Target, a putative pre-16S rRNA nuclease: MKRYIALDIGDVRIGVARSDIMGIIASPLETINRKKVKSVKRIAEICKENDTNLVVVGIPKSLDGEEKRQAEKVREYIEKLKKEIENLEIIEVDERFSTVIADNILKELNKNGAIEKRKVVDKVAASIILQTYLDMKK

Starting nanobody (VHH): QVQLQESGGGLVQAGGSLRLSCAASGTTDNIFYMGWYRQAPGKERELVAGITVFGRARYADSVKSRFTISRDNAKNTVYLQMNSLKPEDTAVYYCAASTFDNADEYYWGQGTQVTVSS

The site has two sides. Target helices present I105, L109 and V124, flanked by K123, Q131 and D135, while a neighbouring loop and strands supply I24, I25 and P28, bordered by R18 and D20. Numbering is sequential along each chain and follows no antibody scheme. All structures and binding effects here are computed, not measured.

Step 1 mutates the binder from N to L at position 30 in CDR1 and D to L at position 104 in CDR3. N30 rests on target I115, and D104 forms a salt bridge with target R18. According to the prediction, this variant binds better than the start, so it becomes the current lead. L30 reaches target L109 and N110 as well as I115, and L104 lies against target R18 and S27. Added nonpolar contact may outweigh the lost charge pair, though neither mutation is tested alone.

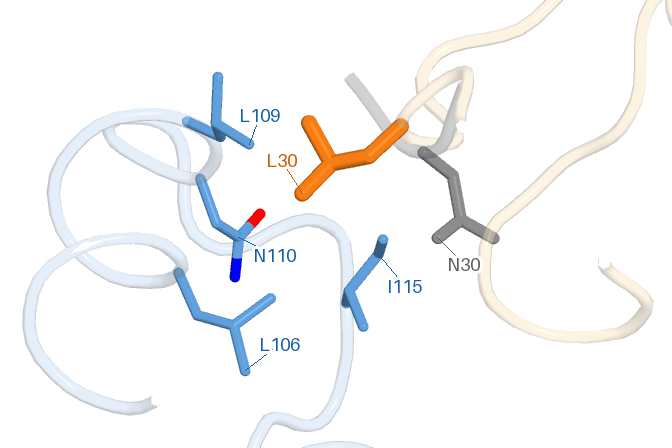
N to L at position 30 near target L109, N110 and I115, with the old side chain gray, the new one orange and target residues blue. The close-ups each come from a single predicted structure, whose polar contacts are dashed; the text counts only contacts that most of the models share.

Step 2 tries R to L at position 56 in CDR2, F to M at 100 in CDR3 and L to H at 104. On the target, R56 touches Q131 and pairs with D135, F100 covers L109 and V124 while its backbone hydrogen-bonds to K123, and L104 meets R18 and S27. These mutations likely make a far looser binder. L56 keeps only target Q131, M100 sits on target V120 and V124, and H104 meets target R18 and L29. Binder R58 switches from target D20 to D135, suggesting that removing R56 disturbs the charge pairing around CDR2.

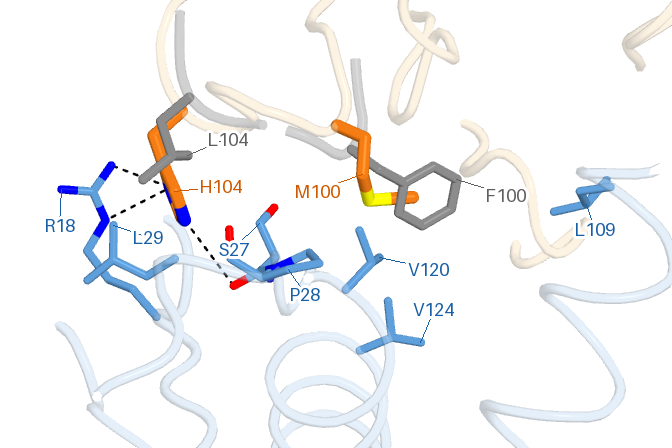
F to M at position 100 and L to H at 104, with target R18, L29, V120 and V124.

Step 3 makes L to F at position 30 and F to Q at 100, replacing two residues that both touch target L109. The calculations indicate that this strongly disfavors complex formation. No reliable binding geometry emerges, so contacts cannot explain the loss.

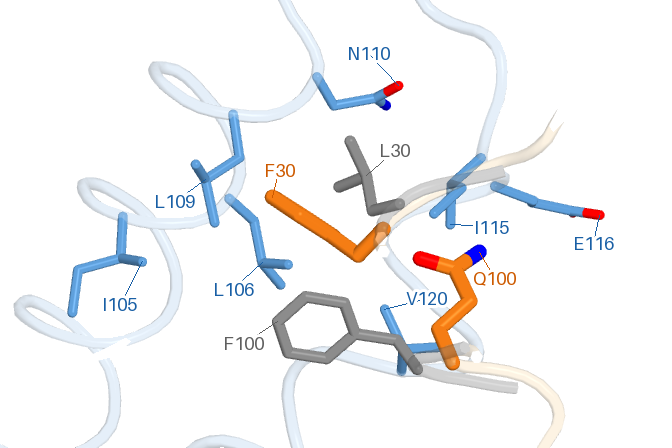
F to Q at position 100 and L to F at 30, overlaid on the earlier pose near target L109 and I115.

Step 4 combines L to I at position 30, V to I at 53 in CDR2 and F to A at 100. All three old side chains touch target L109. The variant is predicted to bind better and becomes the current lead. I53 stays on target L109, I30 moves to target V120 and K123, and A100 also meets that lysine. Binder D29 gains a salt bridge to it, and binder F32 adds target A26 and V124. A smaller residue at 100 may let CDR1 settle closer, but the gain belongs to the set.

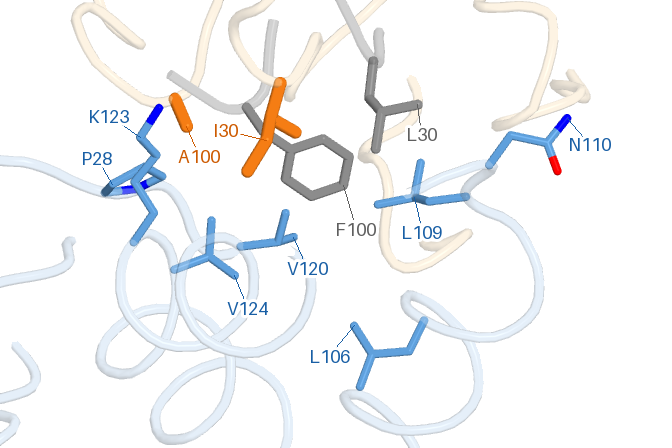
F to A at position 100 and L to I at 30, with target V120, K123 and V124.

Step 5 changes I to A at position 53, F to L at 54 and L to I at 104. I53 touches target L109, F54 nestles among target I101, I105, V124, S127, I128 and Q131, and L104 now only grazes target R18 and L29. Much looser binding is expected. A53 still reaches target L109 and I104 touches target L29, but L54 retains only target S127, I128 and Q131. Leucine probably underfills the hollow that the ring occupies.

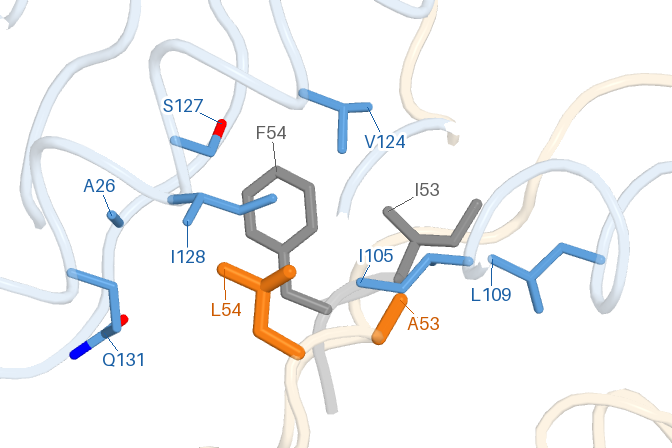
F to L at position 54 and I to A at 53, with target I105, L109, I128 and Q131.

Step 6 takes D to W at position 29 and D to E at 101. Both aspartates form salt bridges with target K123. In the calculations, complex formation is heavily disfavored, and the binder cannot be placed with confidence. Disrupted pairing with the lysine is plausible, since tryptophan removes one charge and glutamate extends the other.

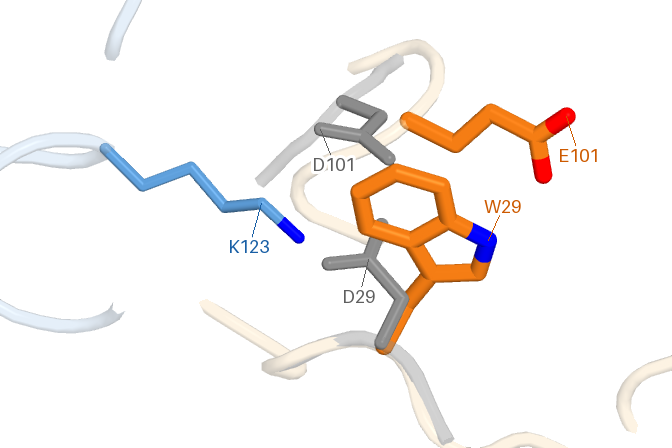
D to W at position 29 and D to E at 101, overlaid on the earlier pose beside target K123.

Step 7 tests I to L at position 30, R to K at 58 and L to V at 104. I30 contacts target V120 and K123, R58 pairs with target D20 while lying across I24 and I25, and L104 is peripheral. The prediction has this variant binding far worse than the current lead. Each swap looks conservative, and without a trustworthy pose the cause stays open.

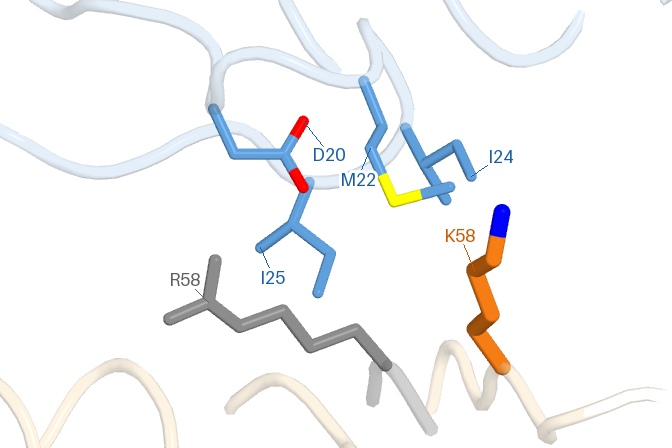
R to K at position 58, with target D20, I24 and I25.

Step 8 brings T to S at position 28, T to N at 52 and A to S at 103. On the target, these residues respectively brush K111, touch I25 and rest on P28. The binder is likely neither tighter nor looser, so the current lead stays. N52 hydrogen-bonds to target Q131 and the A26 backbone, and S103 to the target P28 backbone, but binder D29 loses its salt bridge. The new bonds may merely offset that loss and the cost of shedding water.

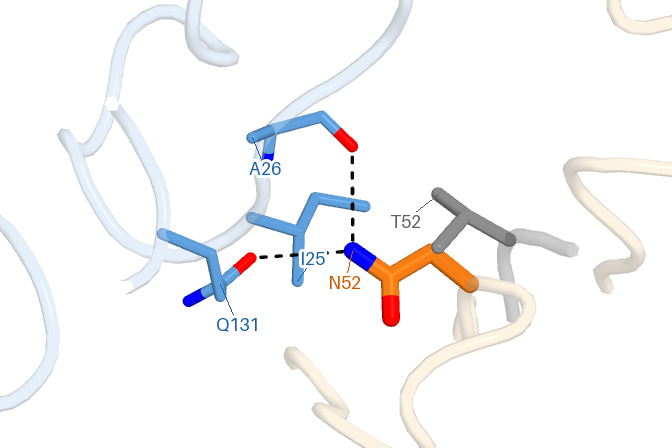
T to N at position 52, with target I25, A26 and Q131.

Step 9 pairs F to S at position 54 with L to Y at 104. F54 fills the target's helical hollow, whereas L104 hardly reaches the target. The calculations put complex formation at a large disadvantage and give no dependable pose. Small, polar serine is probably a poor substitute for the ring, although the tyrosine could contribute.

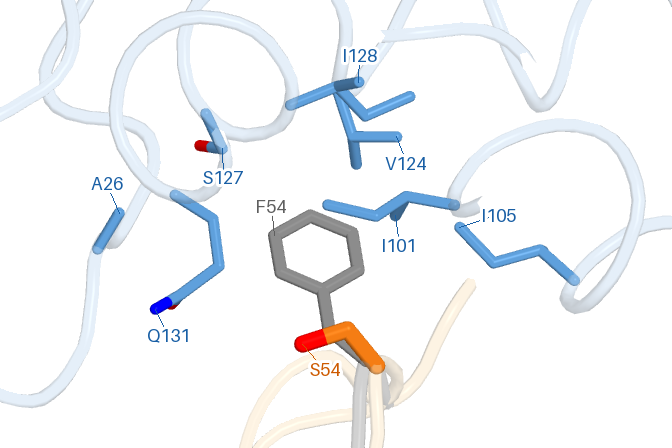
F to S at position 54, overlaid on the earlier pose among target I101, I105, V124 and I128.

Step 10 introduces D to N at position 29, I to Q at 53 and R to K at 56. The old residues engage target K123, L109 and the Q131/D135 pair, respectively. Predicted binding is far worse, with no well-defined arrangement of the complex. Neutralizing an acid and putting an amide against a leucine could both hurt, but the effects cannot be separated.

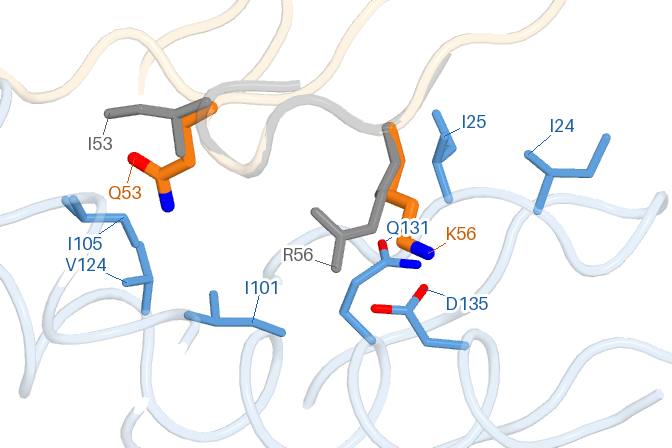
R to K at position 56 and I to Q at 53, overlaid on the earlier pose near target I105, Q131 and D135.

Step 11 makes Y to F at position 33 and F to I at 54. Y33 leans on target I25, and F54 sits between the target helices. Together they likely loosen binding a great deal. F33 has no stable contact, and I54 keeps target I105, I128 and Q131 but misses I101, V124 and S127. As with leucine, hydrophobicity without the ring's shape seems insufficient, though the missing tyrosine hydroxyl may also matter.

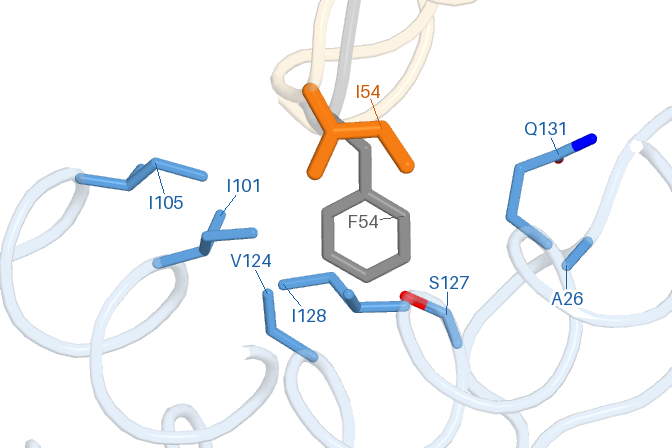
F to I at position 54, with target I105, I128 and Q131.

Step 12 tries I to V at position 53 and R to Y at 56. I53 rests on target L109, and R56 touches target Q131 and pairs with D135. The calculations indicate that this disfavors the complex. Both new residues keep those neighbours, but tyrosine cannot form the salt bridge, and binder D29 also loses its bridge to target K123. Weaker charge pairing is a reasonable explanation.

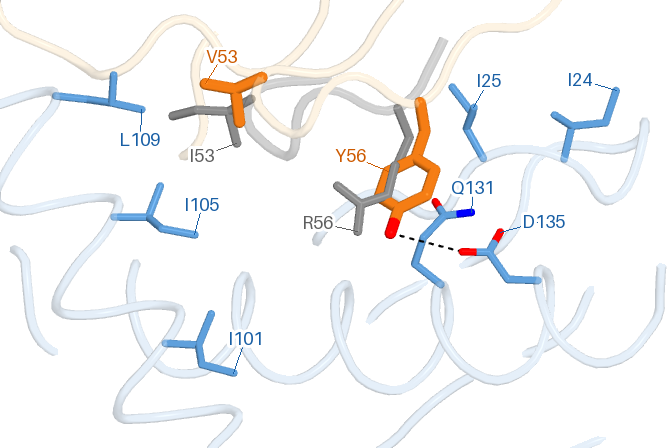
R to Y at position 56 and I to V at 53, with target L109, Q131 and D135.

Step 13 changes I to F at position 53 and F to S at 54, which contact target L109 and the helical hollow, respectively. According to the prediction, the variant binds far worse. Its pose is uncertain, but an aromatic ring next door apparently cannot replace the one at 54.

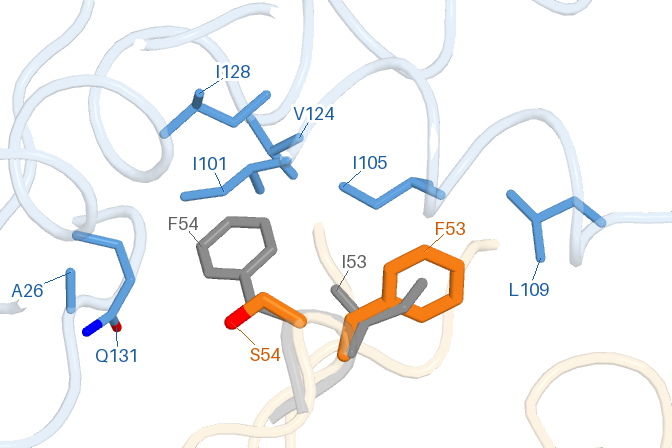
F to S at position 54 and I to F at 53, overlaid on the earlier pose near target I105, L109 and I128.

Step 14 combines T to N at position 52 with R to L at 58. T52 touches target I25, and R58 spans target I24 and I25 and pairs with D20. The result is likely a tighter binder, and it becomes the current lead. N52 again hydrogen-bonds to target Q131 and the A26 backbone, this time with binder D29's salt bridge intact. L58 lies against the same residues as the arginine, minus the charge pair, and binder I53 adds target I105. Leucine may suit the target loop's isoleucines, but neither mutation is isolated.

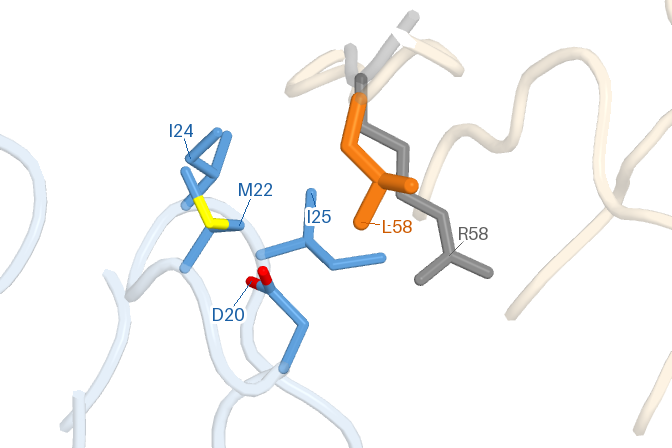
R to L at position 58, with target D20, I24 and I25.

Step 15 tests N to W at position 52 and L to R at 58. N52 bonds to target A26 and Q131, and L58 covers target D20, I24 and I25. Complex formation is computed to be strongly disfavored, with no credible pose. Since earlier leads tolerate R58, the likelier cause is tryptophan crowding a spot that accommodates threonine or asparagine.

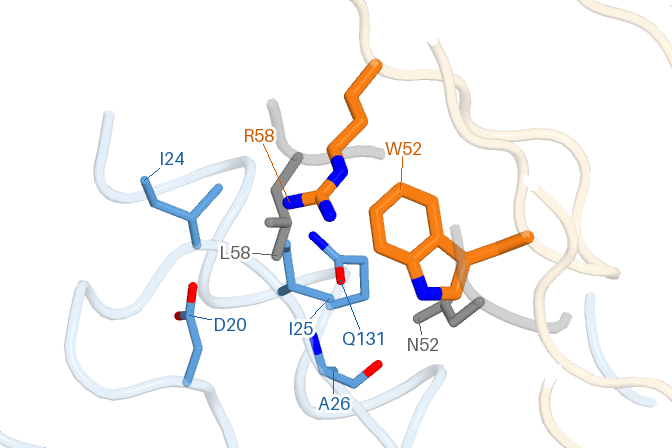
N to W at position 52 and L to R at 58, overlaid on the earlier pose near target D20, I25, A26 and Q131.

The best design comes from step 14, also carries the changes accumulated through steps 1 and 4, and is predicted to bind far better than the start: QVQLQESGGGLVQAGGSLRLSCAASGTTDIIFYMGWYRQAPGKERELVAGINIFGRALYADSVKSRFTISRDNAKNTVYLQMNSLKPEDTAVYYCAASTADNALEYYWGQGTQVTVSS

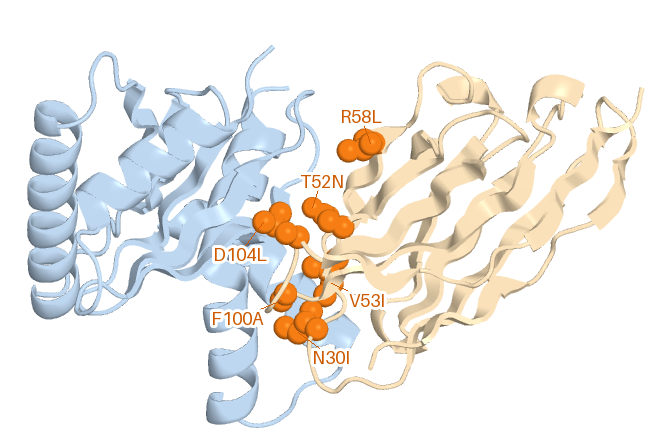
The final complex, with the target pale blue, the binder pale orange and side chains that differ from the start as orange spheres.

For this target, the predictions favor an interface anchored by CDR2: F54 in the hollow around target I105 and I128, aliphatic I53 on target L109, and positively charged R56 opposite target D135. Beside them, compact N52 hydrogen-bonds to target A26 and Q131, while L58 and Y33 cover the target loop at I25. Binder F32 lies along target A26 to P28, and binder D29 and D101 pair with target K123, with I30 and a small A100 close by.

The salt bridges to target R18 and D20 appear dispensable, as both give way to leucine in improved designs. Every step changes several residues, so single-position lessons remain inferences. With that caveat, the predictions argue against shrinking F54, replacing R56, disturbing the acids around target K123, or putting a bulky ring at binder position 52.